# Side-chain preferences at an antibody interface with an HPr family protein

The target is an HPr family phosphocarrier protein from Paraburkholderia: MVVMEGWVEVDRRWGRPGYEPTTVACIASGFVSEIVCFANGRFVNGKDAMSVMSLRVRPGTEVRIVATGPDEAAAVQAVCEVLGPQRAAADVYRQTC

The starting antibody Fv, numbered sequentially along each chain, is: VH: EVQLVESGAEVKKPGSSVKVSCKASGYTFTDADIHWVRQAPGQGLEWMGGIDPEDGTLYYAQKFQGRVTITADESTSTAYMELSSLRSEDTAVYYCARVEYSGRNLDVVWGQGTTVTVSS VL: QSALTQPASVSGSLGQSVTISCTGTSSDILGMLFVSWYQQHPGKAPNLMIYESKRSSGVSNRFSGSKSGNTASLTISGLQAEDEADYYCSSLDRNLRSVFGGGTKLTVL

Predicted structure:
């Protein structure tokens, strides 16, 4: 079985519009793959905003993203870009959600 | 420094229940999970479940769903595992373990183990 | 059986190297991520040796962990008598539940 993973440091803008659990869940839900986020000793479904909120991440928290499915590489990249401290491409994701 | 001290050995009859305690010290109790792992004589390790004492989130192995109850008491820094409807195959050493993930690291501290013997 | 498969036993002579495998055999295993290795001597609690490829504090550099595909490996070089023990791998399934392999008895000849 093949999975894809990525690590990302949460951006300093976390908590602002477009940088919040609902944004992550919205982007993650656009992928067929199952997506799990791990931080602060907790594993959560990345497609569920309340679950992502329960991670209690702050700017600088390192999050591990694990995706399993046919679009797993793109899923990991998109979630890492949405969470990360830079990425002009991530602003496009935030606008479509 | 981090220590987990479990309750003493138990001898139980089939059909009864056992409750094993795990007293934690040397850290802030809510900062790490407590998990339970058992080992029958001559057998391998078997994960039973765990608890995140920060918010009470519970994890149960499918095999034990419905028979195991895991709780934690912040005021005494003590976790508990109760196994009901005991059978002879539940004879085992029951370990608690403090499981802490920190970034890319894992730290695990084990209790000394509690022997539970189920016999008629 | 377990979703993680280990050989029941392996053996090696003093000074040799051995490798213990741990293979995810179910689609429920998260790609062999979050793999940890435990050593257990008779009558004692297990001890964390390796998490992913990183050794736990105080663990000899003779122990190393690696992964290829769905198989994680623990390699012990320069075998010593005290390495004779049971070794367990652990990982997570899709429901984020912990799973142990069946264990491998290492005999040092």
């Amino acid at each position: 079985m093949v999975v894809m993973e990525g690590w990302v440091e949460v951006d300093r803008r976390w908590g602002r519009p477009g940088y919040e659990p609902t944004t992550v869940a919205c982007i993650a839900s656009g992928f067929v793959s199952e997506i799990v986020c791990f931080a602060n000793g907790r594993f959560v479904n990345g497609k569920d905003a309340m679950s992502v909120m329960s991670l209690r991440v702050r700017p600088g928290t390192e999050v591990r993203i694990v995706a399993t499915g046919p679009d797993e590489a793109a899923a990991v990249q998109a979630v890492c870009e949405v969470l990360g401290p830079q990425r002009a491409a991530a602003d496009v994701y935030r606008q479509t959600c | 420094e981090v220590q987990l001290v479990e309750s003493g050995a138990e001898v139980k009859k089939p059909g009864s229940s056992v409750k094993v305690s795990c007293k934690a010290s040397g850290y802030t109790f809510t900062d790490a999970d407590i998990h339970w792992v058992r080992q029958a004589p001559g057998q391998g390790l078997e994960w039973m479940g765990g608890i995140d004492p920060e918010d009470g989130t519970l994890y149960y192995a499918q095999k034990f769903q419905g028979r195991v109850t895991i709780t934690a008491d912040e005021s005494t820094s003590t976790a508990y595992m109760e196994l009901s409807s005991l059978r002879s195959e539940d004879t085992a050493v029951y370990y608690c373990a403090r499981v802490e993930y920190s970034g890319r690291n894992l730290d695990v501290v084990w209790g000394q183990g509690t022997t539970v013997t189920v016999s008629s | 059986q377990s979703a993680l498969t280990q050989p029941a036993s392996v053996s090696g002579s003093l000074g040799q190297s051995v490798t213990i495998s741990c293979t995810g055999t179910s689609s429920d295993i998260l790609g062999m991520l979050f793999v940890s290795w435990y050593q257990q001597h008779p009558g004692k609690a297990p001890n964390l040796m390796i998490y992913e490829s990183k050794r736990s504090s105080g663990v000899s550099n003779r122990f190393s962990g690696s992964k290829s595909g769905n198989t994680a490996s623990l390699t012990i070089s320069g075998l010593q008598a005290e390495d004779e023990a049971d070794y367990y791998c652990s990982s997570l399934d899709r429901n984020l539940r912990s799973v142990f392999g069946g264990g491998t008895k290492l005999t040092v000849l």

All structures and binding effects described here are computed rather than measured, and may be mistaken.

## The heavy-chain CDR3 and the light-chain loops

The first variant combines heavy-chain Arg104→Phe with light-chain Ile29→Val. The arginine lies against target Trp7 and forms a salt bridge with target Glu62, while the isoleucine only grazes target Met1. In simulations of the complex, this variant is predicted to bind far less favorably than the working design, at this point the starting Fv. No reliable pose emerges, and neither edit is kept. Losing the salt bridge is a plausible cost, although the two effects cannot be separated.

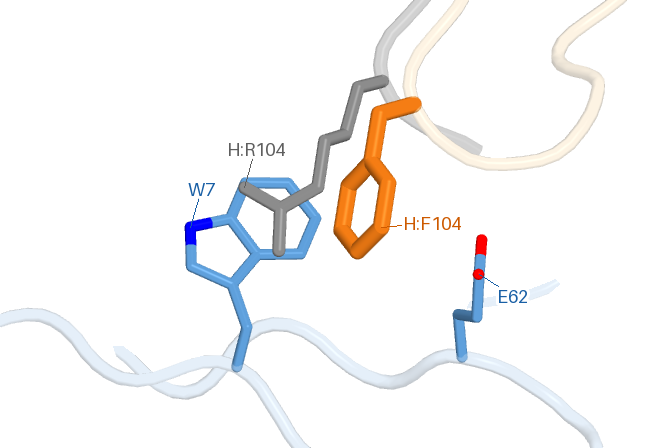
Heavy-chain Arg104→Phe, with the old side chain in gray, the new one in orange, and target Trp7 and Glu62 in blue. Throughout, dashed lines are the polar contacts of just the one model drawn; the text counts only contacts that most of the models share.

Light-chain Leu33→Glu puts a charge where leucine touches target Val3, Glu5 and Val66. Judged against the working design, the predicted hold is about as firm, and leucine stays. The glutamate keeps both valine contacts and pairs with target Arg64, but it also approaches target Glu5, so attraction and repulsion may roughly cancel.

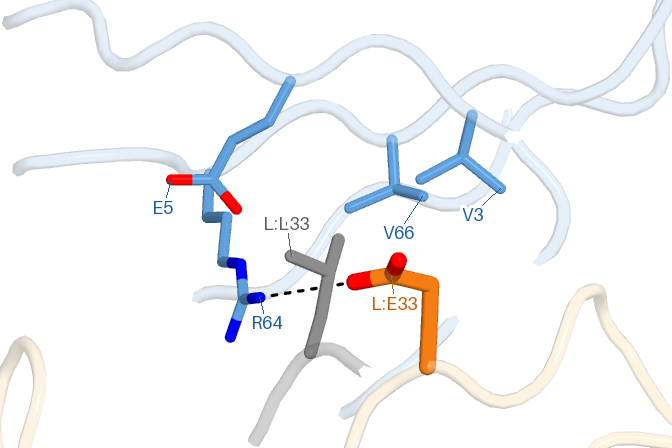
Light-chain Leu33→Glu beside target Val3, Glu5, Arg64 and Val66.

Light-chain Phe34→Tyr and Leu96→Met are made together. The phenylalanine sits among target Phe38, Phe43, Arg64 and Val66, and the leucine meets target Val36 and Phe43. Placed in the working design, the pair shifts computed binding very unfavorably. The variant cannot be positioned with confidence, leaving open whether the added hydroxyl, the more flexible methionine or both are responsible.

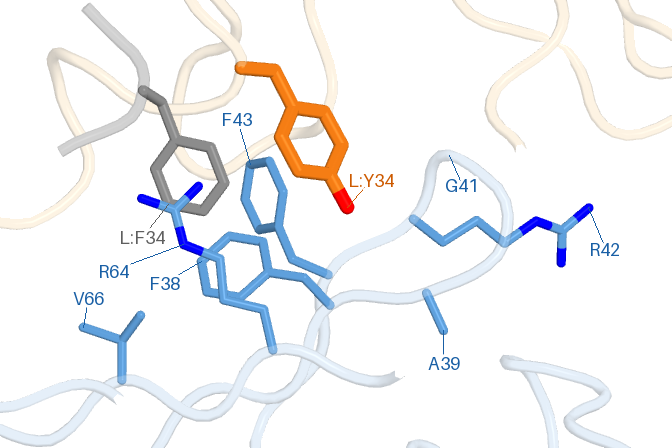
Light-chain Phe34→Tyr among target residues including Phe38, Phe43, Arg64 and Val66.

Heavy-chain Arg104→Val puts a short, branched side chain in place of the one reaching target Trp7 and Glu62. With this edit, the binder is expected to bind less tightly. Its new contacts are uncertain, but valine has neither the length nor the charge to reproduce the old ones, which probably explains the loss.

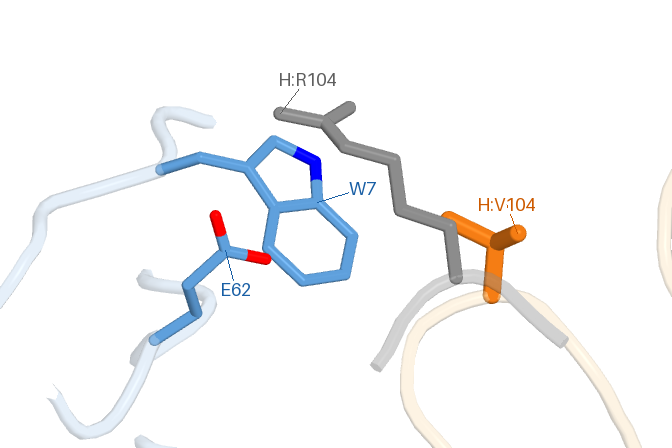
Heavy-chain Arg104→Val with target Trp7 and Glu62.

Heavy-chain Arg104→Lys offers target Trp7 and Glu62 a different positive side chain. In the modelled complex, the variant is predicted to bind less favorably than the working design, and its placement is unresolved. Charge alone thus seems insufficient. Arginine's flat guanidinium group may suit this site because it can lie against an aromatic ring while engaging a carboxylate.

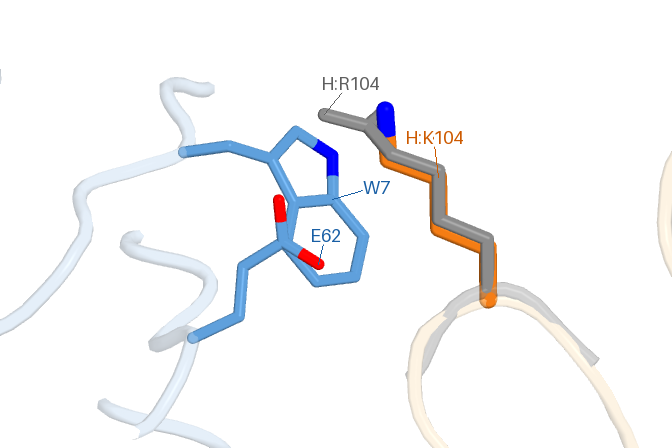
Heavy-chain Arg104→Lys with target Trp7 and Glu62.

Light-chain Gly31→Glu adds a side chain where CDR1 brushes target Met1 and Val3. The predicted hold is far looser than that of the working design. No dependable structure shows why, although the loop may need glycine's small size or backbone freedom.

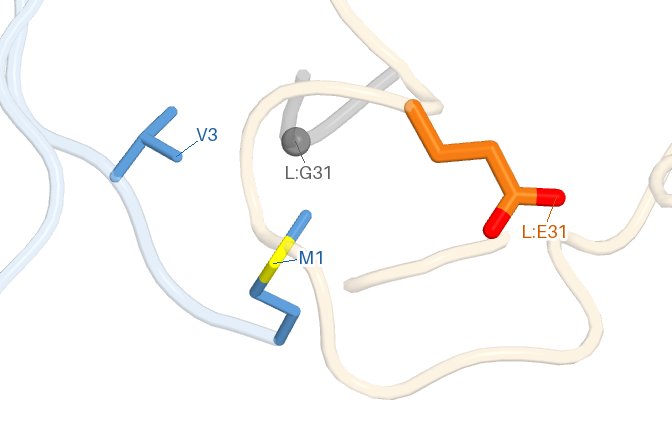
Light-chain Gly31→Glu near target Met1 and Val3, with the variant laid onto the earlier design's pose.

Heavy-chain Tyr101→Ser exchanges the ring resting on target Phe38 for a small polar group. The edit shifts predicted binding sharply for the worse. The resulting pose is uncertain, but serine retains a hydroxyl, which suggests that the ring's surface and reach are what matter.

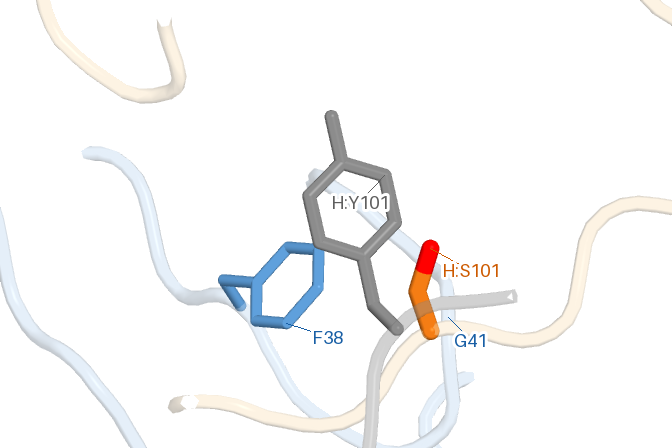
Heavy-chain Tyr101→Ser beside target Phe38 and Gly41.

Light-chain Glu52→Tyr replaces the CDR2 carboxylate that pairs with target Arg64. With tyrosine here, the binder is expected to bind much less tightly. No trustworthy arrangement is obtained; the likely lesson is that a neutral ring cannot stand in for this salt bridge.

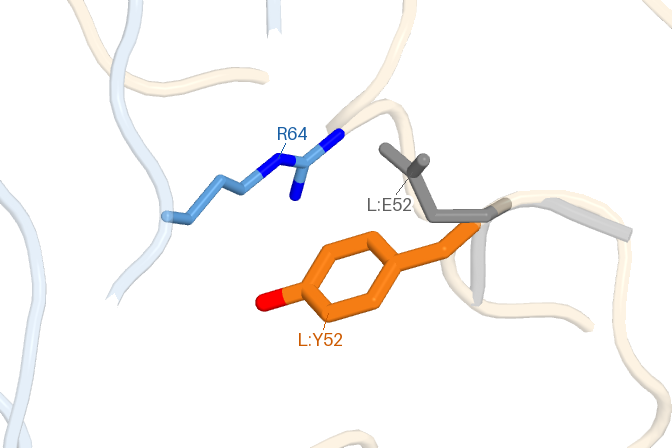
Light-chain Glu52→Tyr near target Arg64, with the variant laid onto the earlier design's pose.

## Around target Arg42, Phe43 and the neighboring strands

Heavy-chain Asp52→Glu lengthens a CDR2 side chain that forms a salt bridge with target Arg42. In simulations, the variant is predicted to bind about as favorably as the working design, which keeps its aspartate. The bridge persists, presumably because the flexible arginine accommodates an extra methylene group.

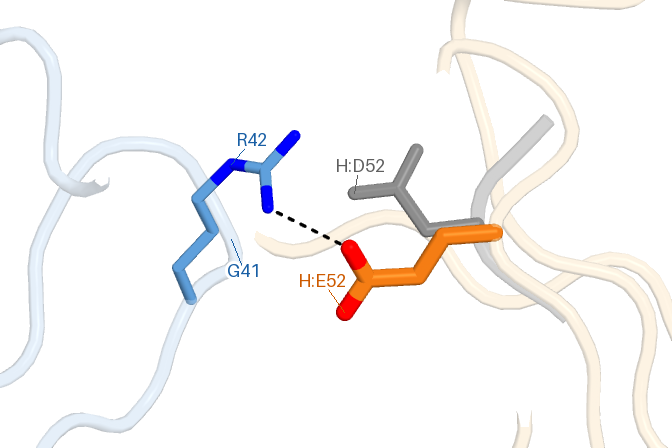
Heavy-chain Asp52→Glu beside target Gly41 and Arg42.

Light-chain Leu96→Asn introduces an amide where CDR3 touches target Val36 and Phe43. The predicted hold is firmer, and this variant becomes the working design. The asparagine lies against target Arg42 and Phe43 and hydrogen-bonds to the latter's backbone. Heavy-chain Thr57 and Tyr59 also engage target Arg42, while light-chain Leu33 leaves target Val3. A small polar residue may suit this stretch of backbone and let both chains settle around it.

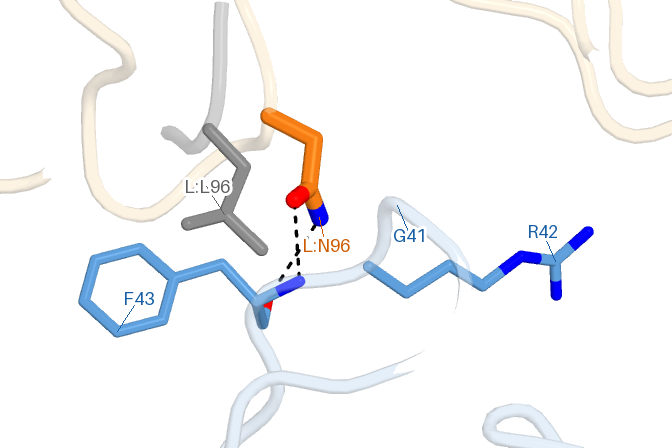
Light-chain Leu96→Asn with target Gly41, Arg42 and Phe43, the old binder being laid onto the new pose.

Heavy-chain Gly103→Arg adds a long, charged side chain at a CDR3 position that skims target Trp7 and Glu62. The edit leaves computed binding about where it was and is not retained. The arginine makes only glancing contact with target Glu9, Gly60 and Glu62, so nearby opposite charges seem to offer little without a settled salt bridge.

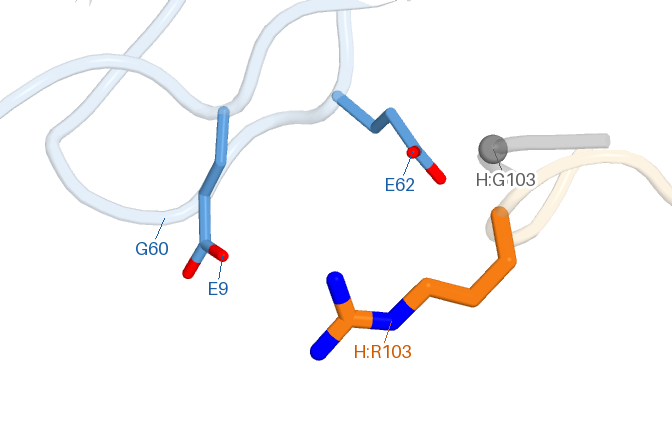
Heavy-chain Gly103→Arg near target Glu9, Gly60 and Glu62.

Light-chain Phe34→Ala removes a ring that now contacts target Phe38 and Phe43. With alanine, the binder is expected to bind more tightly, and the edit joins the working design. The methyl group scarcely reaches target Phe43 and Arg64, while light-chain Leu30 gains contact with target Thr68 and light-chain Leu33 loses target Val66. These contacts do not clearly explain the gain, though less bulk may let the loop sit more comfortably.

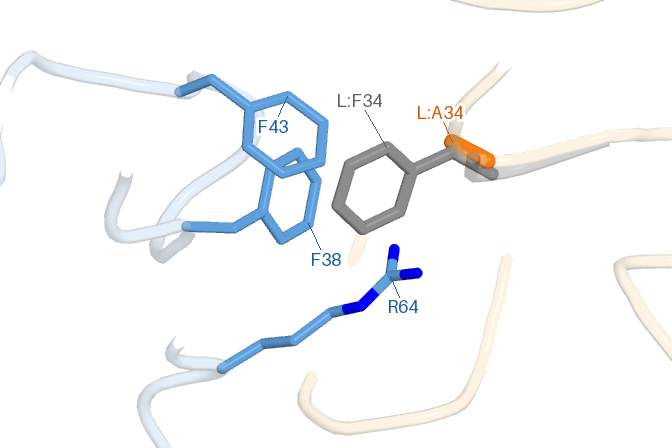
Light-chain Phe34→Ala with target Phe38, Phe43 and Arg64.

Light-chain Asn96→Leu restores the starting residue in place of the one touching target Arg42 and bonding to the target Phe43 backbone. In the modelled complex, this variant is predicted to bind far less favorably than the working design. Leucine keeps only the contact with target Arg42, and heavy-chain Thr57 lets go of that residue. This supports the inference that asparagine helps organize contacts beyond its own.

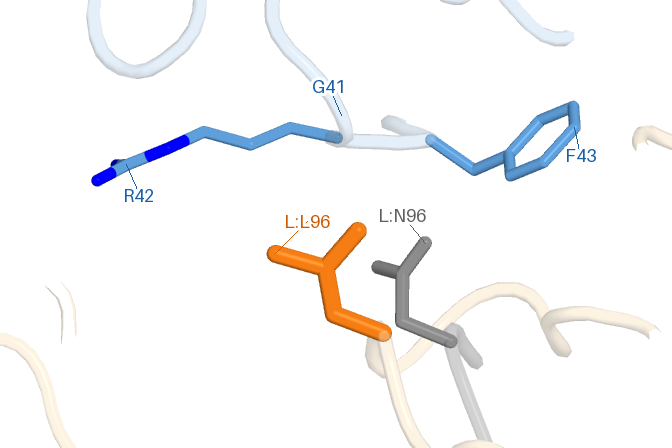
Light-chain Asn96→Leu beside target Gly41, Arg42 and Phe43.

## The light-chain CDR1 and CDR3 and the heavy-chain CDR1 and CDR2

Light-chain Leu33→Trp and Arg94→Asn alter a contact with target Phe43 and a salt bridge with target Glu34, respectively. Judged against the working design, the predicted hold is much looser. Tryptophan spreads across target Val36, Phe38, Phe43, Arg64 and Val66, while asparagine merely brushes target Phe43. The binder shifts, and heavy-chain Asp52 and Asp55 lose their bridges to target Arg42. Broader packing apparently fails to repay the lost charge pairs, although neither edit can be blamed alone.

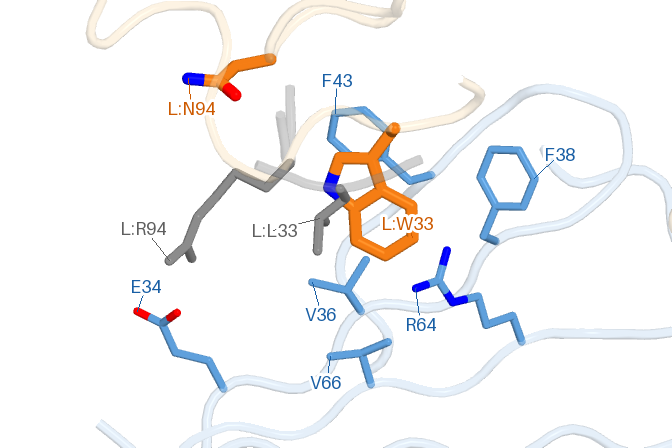
Light-chain Leu33→Trp and Arg94→Asn with target Glu34, Val36, Phe38, Phe43, Arg64 and Val66.

Heavy-chain Asp33→Gln accompanies light-chain Ile29→Pro. The aspartate has no stable target partner, and the isoleucine now rests on target Met1 and Val3. Together the edits shift predicted binding favorably, and both enter the working design. Glutamine hydrogen-bonds to the backbone of target Gly41, and proline meets target Met1 and Thr68. The gain could come from the new bond, a stiffer light-chain loop or both.

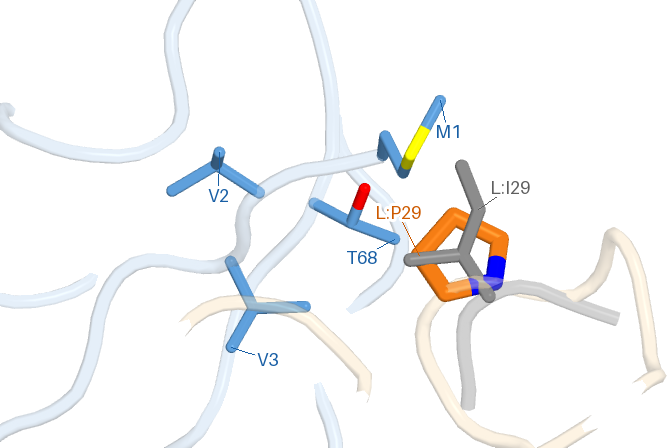
Light-chain Ile29→Pro beside target Met1, Val2, Val3 and Thr68.

Heavy-chain Asp55→Glu is combined with light-chain Asn96→Trp. The aspartate bridges target Arg42 and Arg56, and the asparagine contacts target Arg42 and Phe43. With these edits, the binder is expected to bind far less tightly. Glutamate pairs only with target Arg56. Tryptophan keeps the bond to the target Phe43 backbone and reaches target Val44, but heavy-chain Gln33 loses its hydrogen bond and light-chain Lys67 nears the like charge of target Arg64. Either larger side chain might disturb the fit.

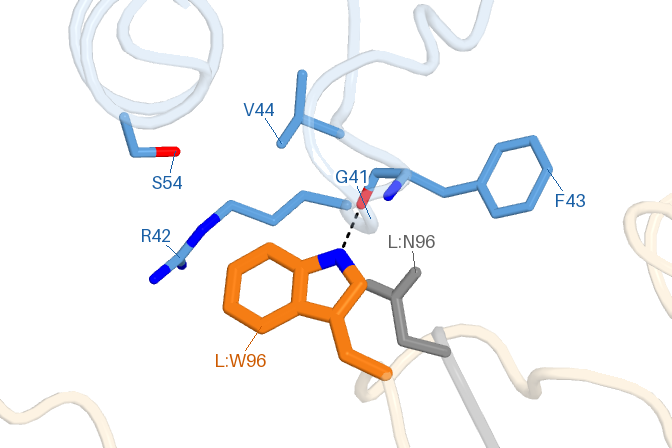
Light-chain Asn96→Trp with target Gly41, Arg42, Phe43, Val44 and Ser54.

Heavy-chain Asp52→Tyr and light-chain Asn96→Asp change the other acid bridging target Arg42 and Arg56, and the amide beside target Arg42 and Phe43. In simulations, the variant is predicted to bind less favorably than the working design. The new aspartate preserves the amide's contacts, whereas tyrosine lies on target Arg42 without either bridge, and heavy-chain Thr57 and Tyr59 lose contacts with that arginine. This thinner network is a likely cause, though a cost from the new light-chain charge cannot be excluded.

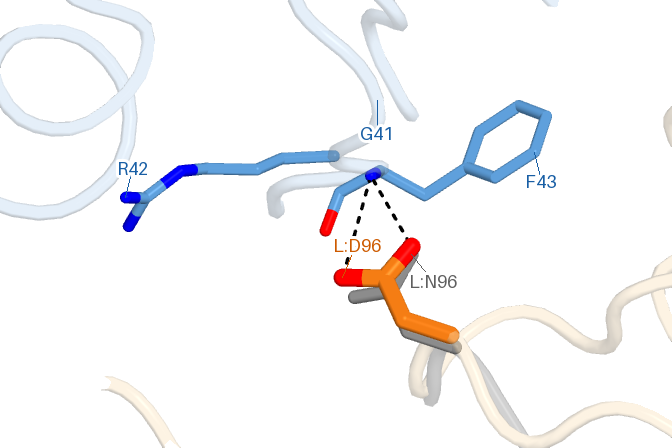
Light-chain Asn96→Asp beside target Gly41, Arg42 and Phe43.

Light-chain Arg94→Phe replaces the salt-bridge partner of target Glu34 with an aromatic ring. The predicted hold is looser than that of the working design. Phenylalanine finds no lasting contact, and light-chain Asp28 now sits close to target Glu34, suggesting that an attraction has given way to a repulsion.

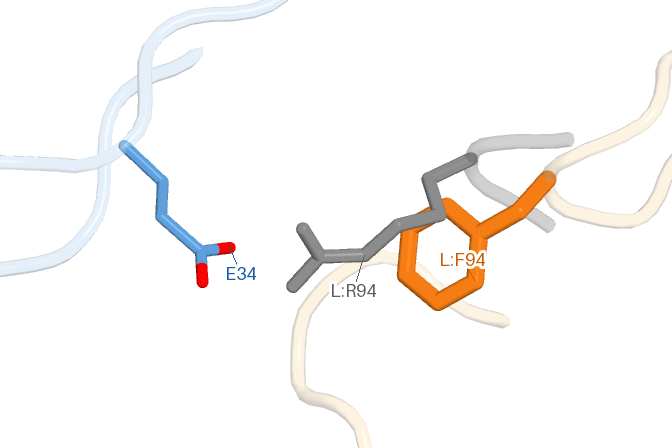
Light-chain Arg94→Phe near target Glu34.

## The interface as a whole

The best design carries heavy-chain Asp33→Gln and light-chain Ile29→Pro, Phe34→Ala and Leu96→Asn. It is predicted to bind far more favorably than the starting Fv, and its interface is modelled with confidence.

Its sequence is: VH: EVQLVESGAEVKKPGSSVKVSCKASGYTFTDAQIHWVRQAPGQGLEWMGGIDPEDGTLYYAQKFQGRVTITADESTSTAYMELSSLRSEDTAVYYCARVEYSGRNLDVVWGQGTTVTVSS VL: QSALTQPASVSGSLGQSVTISCTGTSSDPLGMLAVSWYQQHPGKAPNLMIYESKRSSGVSNRFSGSKSGNTASLTISGLQAEDEADYYCSSLDRNNRSVFGGGTKLTVL

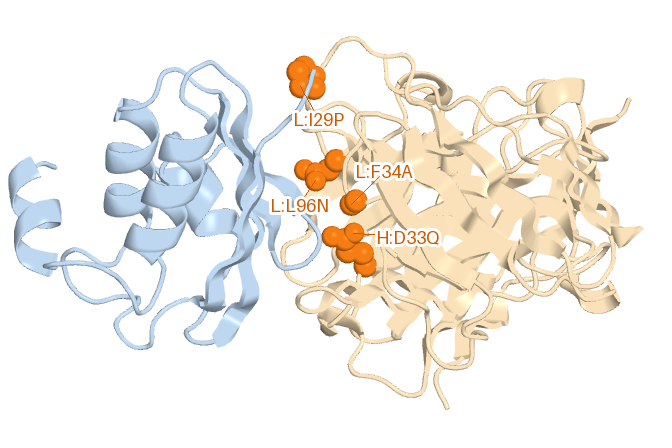
The whole final complex, with the target in pale blue, the binder in pale orange and the side chains that differ from the start as orange spheres.

The predictions favor a binder centered on target Arg42 and Phe43. Acidic residues at heavy-chain 52 and 55 pair with target Arg42 and Arg56, supported by hydrogen bonds from heavy-chain Thr57 and Tyr59 to target Arg42. Around target Phe43, light-chain Leu33 and Leu92 supply nonpolar contact, with alanine preferred to phenylalanine at light-chain 34 and asparagine to leucine at light-chain 96. Heavy-chain Gln33 and light-chain Pro29 are favored as a pair.

Beyond this center, the models favor an aromatic ring at heavy-chain 101 against target Phe38, and matched charges on either side: heavy-chain Arg104 with target Glu62 and the adjacent Trp7, light-chain Glu52 with target Arg64, and light-chain Arg94 with target Glu34. They argue against neutralizing these charges, substituting even lysine at heavy-chain 104, or replacing light-chain Gly31 with glutamate. Tryptophan at light-chain 33 or 96, seen only alongside other edits, also warrants caution, since in those variants added packing accompanies broken salt bridges and much weaker predicted binding.